Interviewer: The target is a sigma factor-like helix-turn-helix DNA-binding protein from Pseudomonadota, possibly just one domain of it: VAVNEDGEAQRDLKKLLHELPEAQRQAILLTKVEGLSIAEASQRTGASESAVKVRVHRGLKRLAALVKV

The starting antibody Fv, numbered sequentially along each chain, is: VH: QVHLVQSGSELKKPGASVKVSCKASGYNGGILLIKWVRQAPGQGLEWMGWIITLIGKSAYAQGFTGRFVFSLDTSVDTAFLEISSLKTEDTGIYYCATQPHEYTGGTITPIYGKDVWGRGTLVTVSS VL: QSVLTQPPSASGTPGQSVNISCSGSSSNIGRSDVYWYQQLPGTAPKLLIYRNNQRASGVPDRFSGSKSDTSASLAISGLRSEDEADYYCATYDSSLNGMLFGGGTKLTVL

Modelled complex:
């Protein structure tokens, strides 16, 4: 995948997502990209609703730390 | 099909503020980054910066680090550009744009060679 | 300081070919991929060329891009009246740590 050449956006967001632990990446993709509710993502993954929420929160926090502006 | 629908034109006086909206519709899961571009009357395109939709983190081009703020309301799939302390030189058309992504098989992939632009919002600042 | 220089205007007759130049430096075109945008009158810009020479989706093959050293060129063969538009080059500039647009070229088809 080609790297974005914008100075502040030169990170490949797909690549940064794949630097997250798989469980966190999955929870983010299901809830924020595919648009599933927390309950639907819980059912899909087999994780509790609270586990899904924690995975999303931690994944987004980690993603924000990886993105340099 | 992803569409970016921008708010209508604005007429403002110097010193006021304006908030331009950019609502995504049609396919919301594939928008990861919103770019903002300014075009003054009769002039060329000018890069303002971007915001990452997942995390709300913004980057601003040189010259746009002061009175210009990008923000999001994810509950209505809308990005915003706010300009404070408006000056007459802020008059122009403000565009939002994105590169759409596909989400298939648990993987997100950019659609290379495709971009989506809003129609632009004319902001006129005059006394 | 960093500037992408385009001729302010270009012209041709239907069926002819034109080239639109974009002159930069080692801090931008010399290191980074070039993009071209078409802006028809009264409309938003549209991506024509990405990564120097790749046509965007739906762009006919009479549009082509090239890059050599610190310059880029957009070529339009078989000119048609609907090609009358403004054309912008764009690239990342390492000295600005950000994106640049060229000043734009107004193409007239006579």
């Amino acid at each position: 995948v080609a790297v974005n050449e914008d100075g502040e956006a030169q990170r490949d967001l797909k690549k940064l997502l794949h630097e997250l632990p798989e469980a966190q990446r999955q929870a983010i993709l299901l809830t924020k990209v595919e648009g599933l509710s927390i309950a639907e993502a819980s059912q899909r993954t087999g994780a509790s609703e609270s586990a899904v929420k924690v995975r999303v929160h931690r994944g987004l926090k980690r993603l924000a730390a990886l993105v340099k502006v | 099909q992803v569409h970016l629908v921008q708010s209508g034109s604005e007429l403002k006086k110097p010193g006021a503020s304006v908030k331009v909206s950019c609502k995504a519709s049609g396919y919301n899961g594939g928008i990861l980054l919103i770019k903002w571009v300014r075009q003054a009357p009769g002039q060329g395109l000018e890069w303002m910066g971007w915001i990452i939709t997942l995390i709300g983190k913004s980057a601003y081009a040189q010259g746009f680090t002061g009175r210009f703020v990008f923000s999001l309301d994810t509950s209505v799939d809308t990005a915003f550009l706010e300009i404070s302390s408006l000056k007459t030189e802020d008059t122009g058309i403000y565009y939002c744009a994105t590169q759409p992504h596909e989400y298939t098989g648990g993987t997100i992939t950019p659609i290379y060679g495709k971009d989506v632009w809003g129609r632009g919002t004319l902001v006129t600042v005059s006394s | 300081q960093s500037v992408l220089t385009q001729p302010p205007s270009a012209s041709g007759t239907p069926g002819q070919s034109v080239n639109i130049s974009c002159s930069g430096s080692s801090s931008n075109i010399g290191r980074s991929d070039v993009y071209w945008y078409q802006q028809l009158p009264g409309t938003a810009p549209k991506l024509l060329i990405y990564r120097n020479n790749q046509r965007a989706s739906g762009v006919p093959d009479r549009f082509s891009g090239s890059k050599s050293d610190t310059s880029a060129s957009l070529a339009i063969s078989g000119l048609r009246s609907e090609d009358e538009a403004d054309y912008y080059c764009a690239t990342y500039d390492s000295s600005l740590n950000g994106m640049l647009f060229g000043g734009g070229t107004k193409l007239t088809v006579l």

Designer: All structures and outcomes here are computed by a model, not measured in a laboratory.

Interviewer: What does light-chain Tyr92Glu, in CDR-L3, do?

Designer: It is predicted to be advantageous and gives the best design so far. Tyrosine grazes the target's Glu5, whereas glutamate, in a shifted pose, grazes its Arg11. Opposite charges may help, though such faint contact explains little.

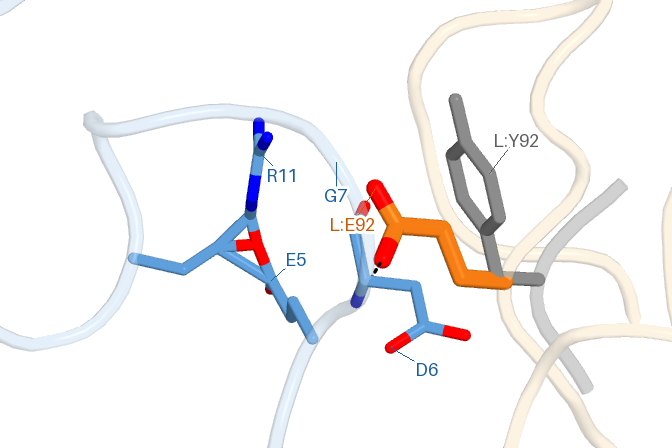
Light-chain Tyr92Glu near target Glu5 and Arg11, with the old side chain gray, the new one orange and target residues blue. Throughout, dashed lines are the polar contacts of just the one model drawn; the text goes by what most predictions agree on, which may be fewer bonds.

Interviewer: What about heavy-chain Trp50Glu in CDR-H2, with light-chain Arg31Thr in CDR-L1?

Designer: Computed binding goes down, so both are dropped. Tryptophan rests against the target's Val69, while glutamate forms a salt bridge with its Arg11 as the pose moves. Light-chain position 31 has no lasting contact either way. The bridge may not repay losing a broad aromatic surface, but either change could be responsible.

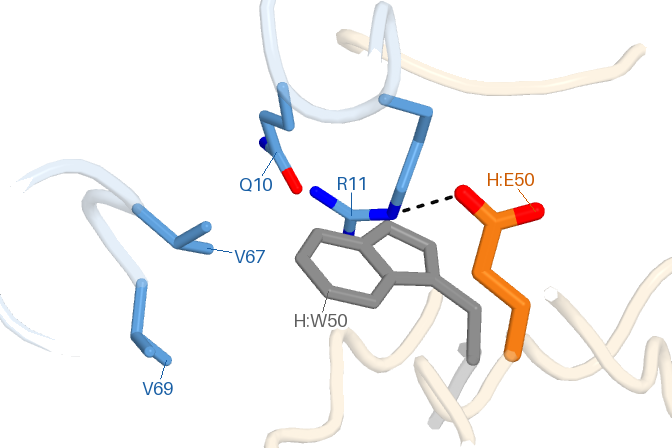
Heavy-chain Trp50Glu with target Arg11 and Val69.

Interviewer: And heavy-chain Ile108Pro, in CDR-H3?

Designer: The model finds it less likely to bind, and isoleucine stays. The side chain moves from the target's Val33 to its Leu17 and Leu29. Despite gains elsewhere, the accompanying shift costs CDR-H2 contacts with target Leu63 and Ala64, which may explain the decline.

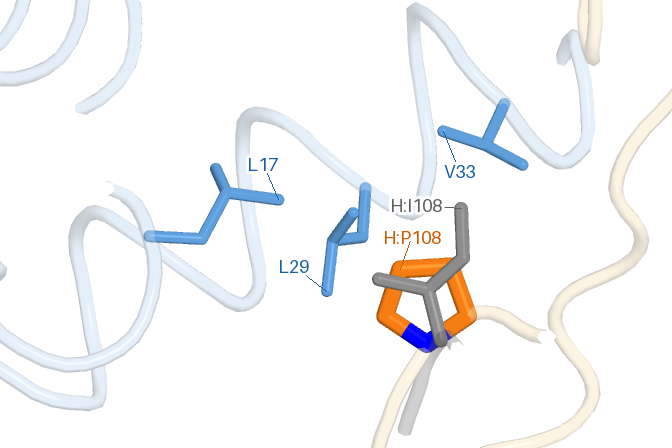
Heavy-chain Ile108Pro with target Leu17, Leu29 and Val33.

Interviewer: How does heavy-chain Ile52Leu, in CDR-H2, fare?

Designer: It is predicted to be tolerated, but isn't kept. Isoleucine touches the target's Leu13 and Val67; leucine holds neither. A new backbone hydrogen bond between heavy-chain Gly30 and target Lys32 may compensate in the altered pose.

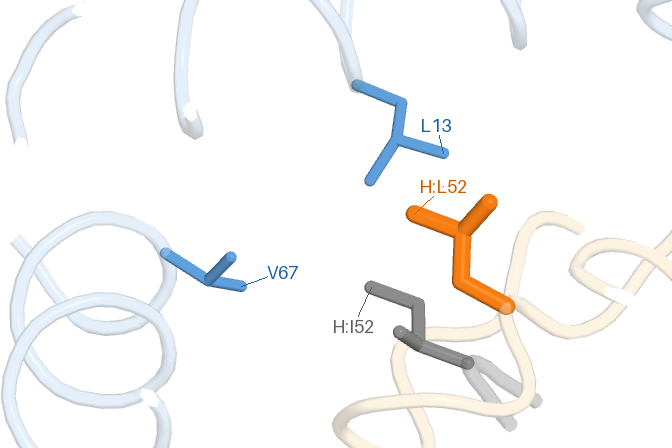
Heavy-chain Ile52Leu with target Leu13 and Val67.

Interviewer: Suppose heavy-chain Trp50Phe and Gly106Val come with light-chain Ser32Lys?

Designer: Computed binding holds level, and none is adopted. Phenylalanine loses tryptophan's contact with target Val69. Heavy-chain position 106, in CDR-H3, still only skims target Leu29, and light-chain position 32 makes no lasting contact. As the pose shifts, heavy-chain Leu54 reaches target Leu17, perhaps offsetting the loss.

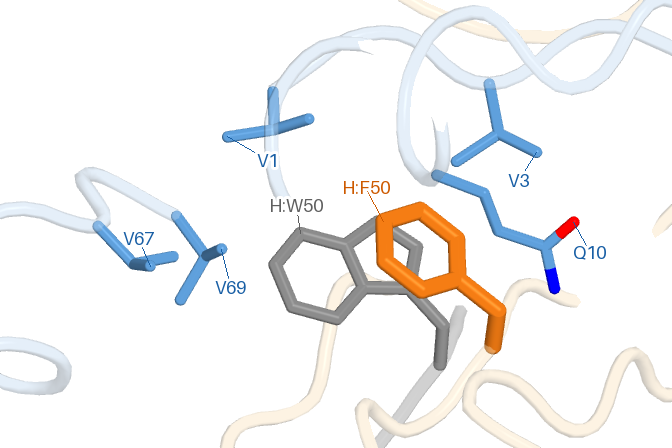
Heavy-chain Trp50Phe with target Val67 and Val69.

Interviewer: What follows from heavy-chain Leu32Met in CDR-H1 and Tyr112Asp in CDR-H3?

Designer: A weaker binder is expected, so the pair is discarded. Methionine meets the target's Leu13 just as leucine does, and position 112 has no stable contact before or after. The pose moves, but these contacts don't explain the drop.

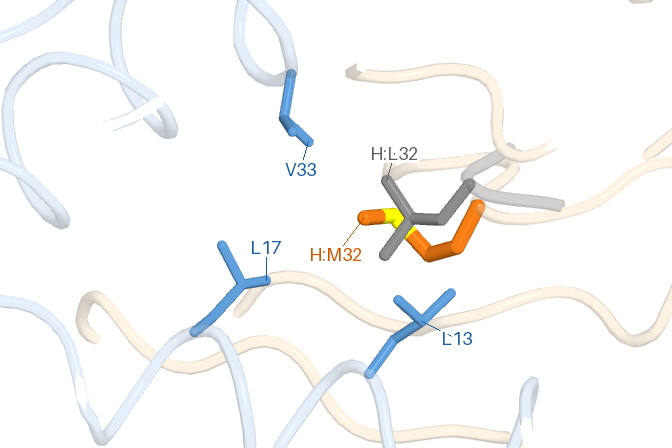
Heavy-chain Leu32Met with target Leu13, Leu17 and Val33.

Interviewer: And heavy-chain Ile55Val in CDR-H2, with Thr107Asp in CDR-H3?

Designer: Computed binding goes up, and both join the best design so far. The smaller valine keeps isoleucine's hydrophobic contacts with target Leu63, Ala64 and Val67. Aspartate hydrogen-bonds to target His18, where threonine had no partner. The pose shifts: CDR-H1 gains contacts with target Leu13, Lys32 and Val33, while heavy-chain Lys57 loses its hydrogen bonds to the target's backbone. Neither change can take sole credit.

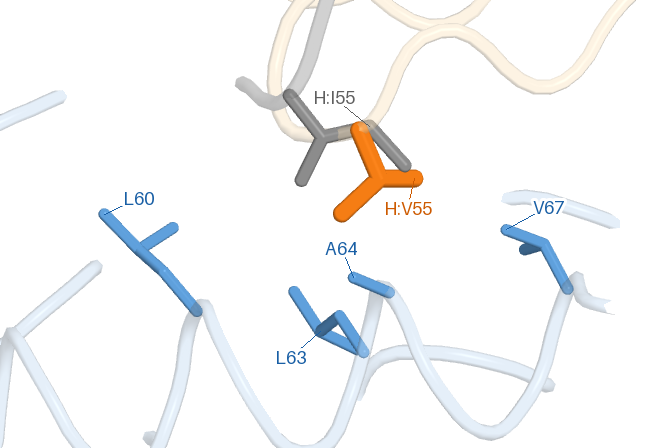
Heavy-chain Ile55Val with target Leu63, Ala64 and Val67.

Interviewer: What happens with heavy-chain Gly30Trp, in CDR-H1?

Designer: It is predicted to be damaging, and glycine remains. The backbone hydrogen bond to target Lys32 survives, and the ring adds contact with that lysine and target Leu60. Added contact doesn't explain a loss; perhaps the loop needs glycine's freedom to bend.

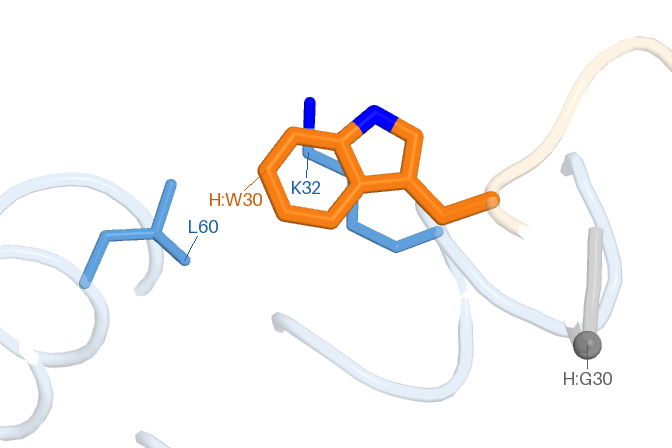
Heavy-chain Gly30Trp with target Lys32 and Leu60, the old binder laid onto the new pose.

Interviewer: How about heavy-chain His101Tyr and Ile108Pro, both in CDR-H3?

Designer: Computed binding is essentially unchanged, so neither is retained. Tyrosine keeps histidine's contact with target Leu13 but loses the hydrogen bond to target Gln10. Isoleucine by now spans the target's Leu13, Lys14, Leu17 and Leu29; proline holds only Leu17 and Leu29. New backbone hydrogen bonds to target Arg25 and Val33 may restore the balance.

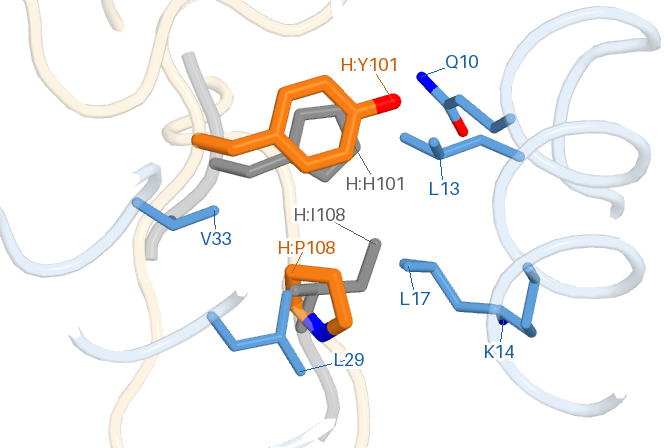
Heavy-chain His101Tyr and Ile108Pro with target Gln10, Leu13, Leu17 and Leu29.

Interviewer: What if light-chain Glu92Tyr restores the original residue?

Designer: That is less likely to bind, by the model, so glutamate stays. In the current pose it forms a salt bridge with target Arg11 and a hydrogen bond to the backbone of target Glu8. Tyrosine still touches target Gly7 and hydrogen-bonds to the arginine, but offers no charge. Together with the first round, this suggests the charge pairing matters.

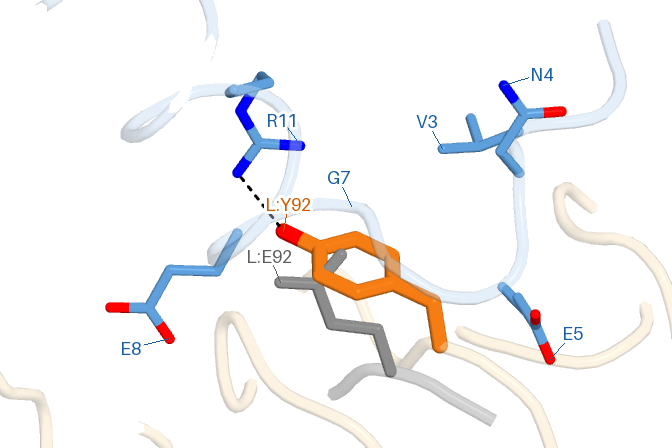
Light-chain Glu92Tyr with target Gly7, Glu8 and Arg11.

Interviewer: And heavy-chain Ile108Pro alone, on the best design so far?

Designer: This time it is predicted to be tolerated, though not kept. Proline gives up target Leu13 and Lys14 but retains Leu17 and Leu29, and the backbone hydrogen bond switches from target Lys14 to Gln10. Unlike in the third round, the pose holds, which may be why it costs nothing evident.

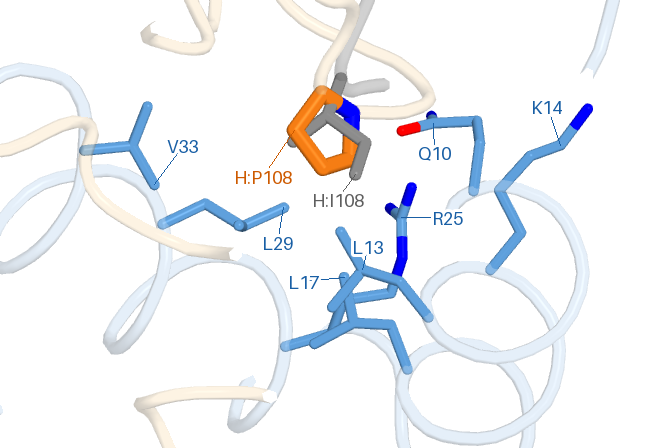
Heavy-chain Ile108Pro with target Gln10, Lys14, Leu17 and Leu29.

Interviewer: What does heavy-chain Glu102Arg, in CDR-H3, do?

Designer: Computed binding hardly moves, and glutamate is retained. Both side chains merely brush the target's Val33, so the reversed charge presumably has no partner to attract or repel.

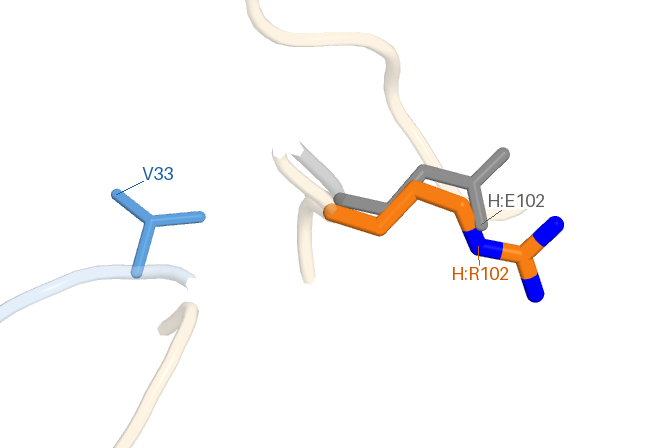
Heavy-chain Glu102Arg with target Val33.

Interviewer: Take heavy-chain Trp50Ile and His101Tyr, with light-chain Arg51Asp in CDR-L2.

Designer: A much weaker binder is expected, and the set is rejected. Tryptophan now covers the target's Glu8, Ala9 and Asp12, whereas isoleucine only grazes its Lys68. Tyrosine loses histidine's hold on target Gln10 and Leu13, and the pose shifts. Light-chain position 51 has no lasting contact either way. Since His101Tyr was tolerated alongside Ile108Pro, losing tryptophan is a plausible cause, but it isn't isolated.

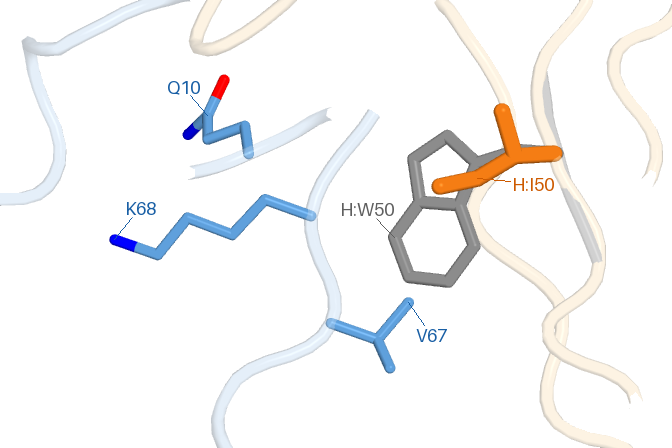
Heavy-chain Trp50Ile with target Gln10, Val67 and Lys68, the old binder laid onto the new pose.

Interviewer: And heavy-chain Leu32Phe by itself?

Designer: Computed binding goes down sharply, so leucine stays. Phenylalanine touches the same target residues, Leu13 and Val33, but the pose moves. Heavy-chain Gly30 loses its bond to target Lys32, and heavy-chain Trp50 leaves target Asp12. The ring probably fits this spot poorly and displaces its neighbours.

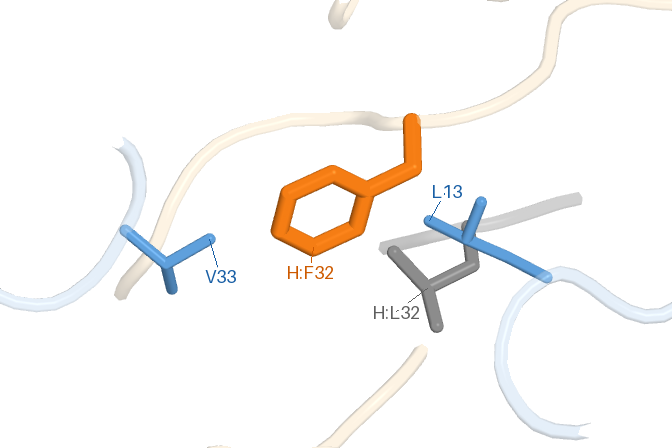
Heavy-chain Leu32Phe with target Leu13 and Val33.

Interviewer: What about heavy-chain Leu33Val in CDR-H1, together with Ile52Leu and Ile108Pro?

Designer: The combination is more likely to bind, by the model, and becomes the best design so far. Valine keeps target Ala9 but releases Leu13, which position 52 touches before and after. Proline leaves target Leu13 and Lys14, lies against Leu17, Leu29 and Val33, and hydrogen-bonds through its backbone to Gln10. Heavy-chain Asp107 gains contact with target Lys14. Neither Ile52Leu nor Ile108Pro helped alone, and Leu33Val has no separate test, so the gain may reflect a joint repacking around target Leu13.

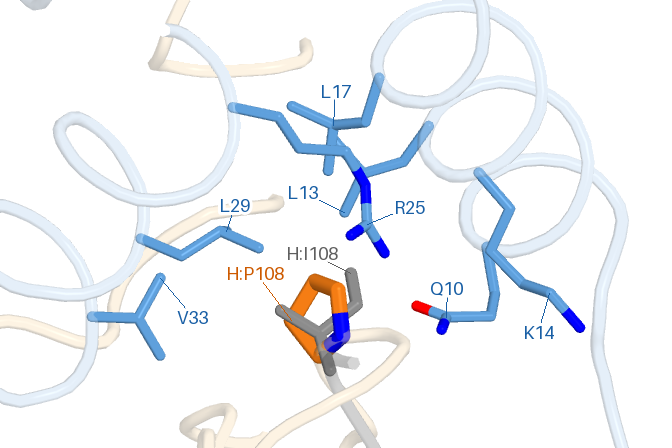
Heavy-chain Ile108Pro with target Gln10, Leu17, Leu29 and Val33.

Interviewer: How do heavy-chain Val55Thr and Tyr103Glu fare with light-chain Glu92Tyr?

Designer: They are predicted to be severely damaging and are dropped. The model cannot place this variant reliably, so its contacts are unknown. Beforehand, valine sits against target Leu63, Ala64 and Val67, the CDR-H3 tyrosine against target Leu29, Leu30 and Val33, and glutamate pairs with target Arg11. Making both hydrophobic contacts more polar while removing a salt bridge probably undermines several anchors at once.

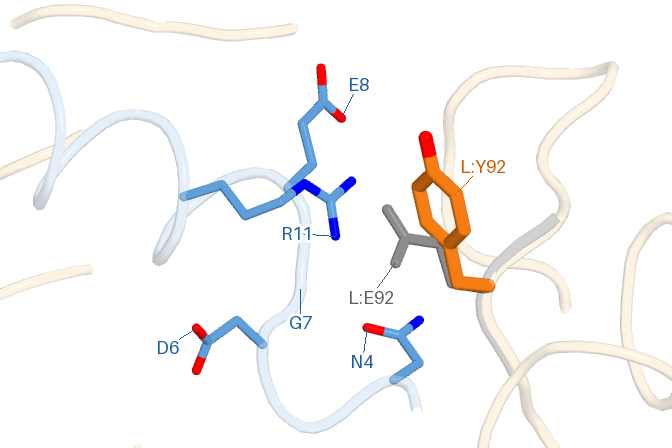
Light-chain Glu92Tyr with target Gly7, Glu8 and Arg11, the variant laid onto the earlier design's pose.

Interviewer: And light-chain Asn97Gly, in CDR-L3?

Designer: It is predicted to be tolerated, without being adopted. Either residue only skims the target's Glu8, suggesting this side chain contributes little. Heavy-chain Asp107 loses its salt bridge to target Lys14 without evident cost.

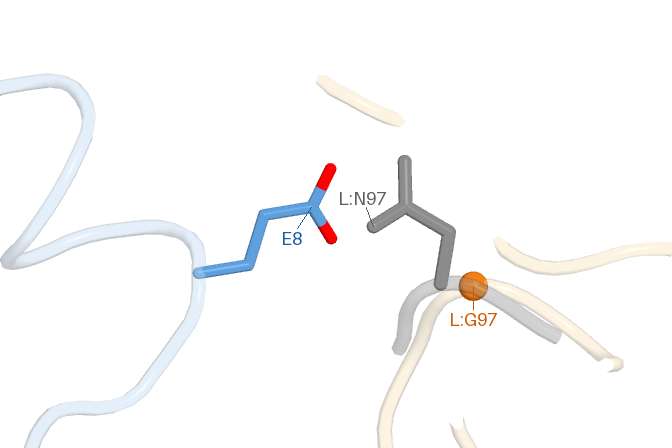
Light-chain Asn97Gly with target Glu8.

Interviewer: What comes of heavy-chain Leu32Tyr with Tyr112Asn?

Designer: The pair is far less likely to bind, by the model, and is discarded. Tyrosine at position 32 keeps target Leu13 and Val33, but asparagine loses Tyr112's contact with target Glu5 and hydrogen bond to Asp6. Other contacts with target Gln10, Val33 and Leu63 disappear too. The result echoes Leu32Phe, though either change could contribute.

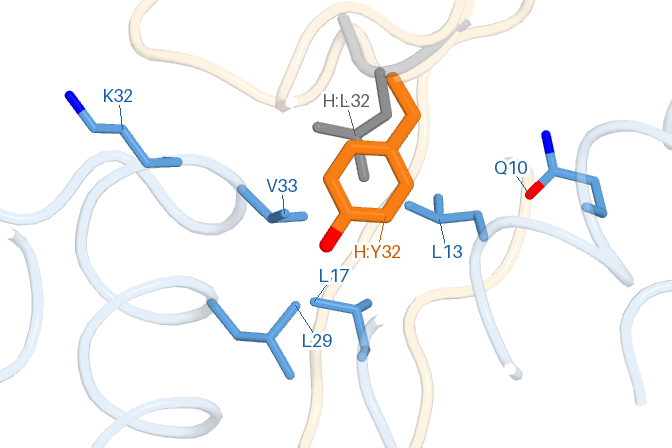
Heavy-chain Leu32Tyr with target Leu13 and Val33.

Interviewer: Which design is best overall?

Designer: The one from round fifteen, expected to be a much stronger binder than the start, with a confidently modelled interface. It carries light-chain Tyr92Glu and heavy-chain Leu33Val, Ile52Leu, Ile55Val, Thr107Asp and Ile108Pro.

Its sequence is: VH: QVHLVQSGSELKKPGASVKVSCKASGYNGGILVIKWVRQAPGQGLEWMGWILTLVGKSAYAQGFTGRFVFSLDTSVDTAFLEISSLKTEDTGIYYCATQPHEYTGGDPTPIYGKDVWGRGTLVTVSS VL: QSVLTQPPSASGTPGQSVNISCSGSSSNIGRSDVYWYQQLPGTAPKLLIYRNNQRASGVPDRFSGSKSDTSASLAISGLRSEDEADYYCATEDSSLNGMLFGGGTKLTVL

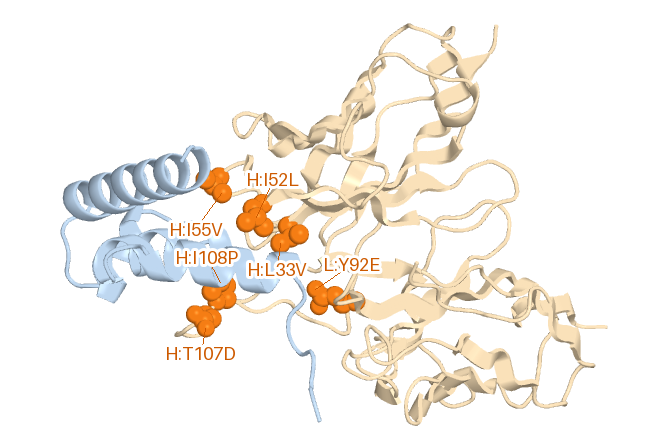
The whole final complex, with the target pale blue, the binder pale orange and side chains that differ from the start as orange spheres.

Interviewer: So what does this target want from a binder?

Designer: The predictions favor hydrophobic side chains of moderate size against its helices: heavy-chain Leu32 and Leu52 at target Leu13, heavy-chain Leu54 and Val55 around target Leu63, and heavy-chain Pro108 at target Leu17 and Leu29, although proline brings a gain only in combination. Aromatics appear to suit heavy-chain positions 50, 103 and 112, facing target Ala9, Leu30 and Glu5 respectively.

They also favor acidic residues opposite the target's basic ones. Light-chain Glu92, paired with target Arg11, has the clearest support, while heavy-chain Asp107 reaches target Lys14, His18 and Arg25.

They argue against a ring at heavy-chain position 32, tryptophan in place of heavy-chain Gly30 and, less certainly, stripping the aromatics or making the hydrophobic anchors polar. Extra contact alone is not enough: a side chain has to fit without disturbing its neighbours.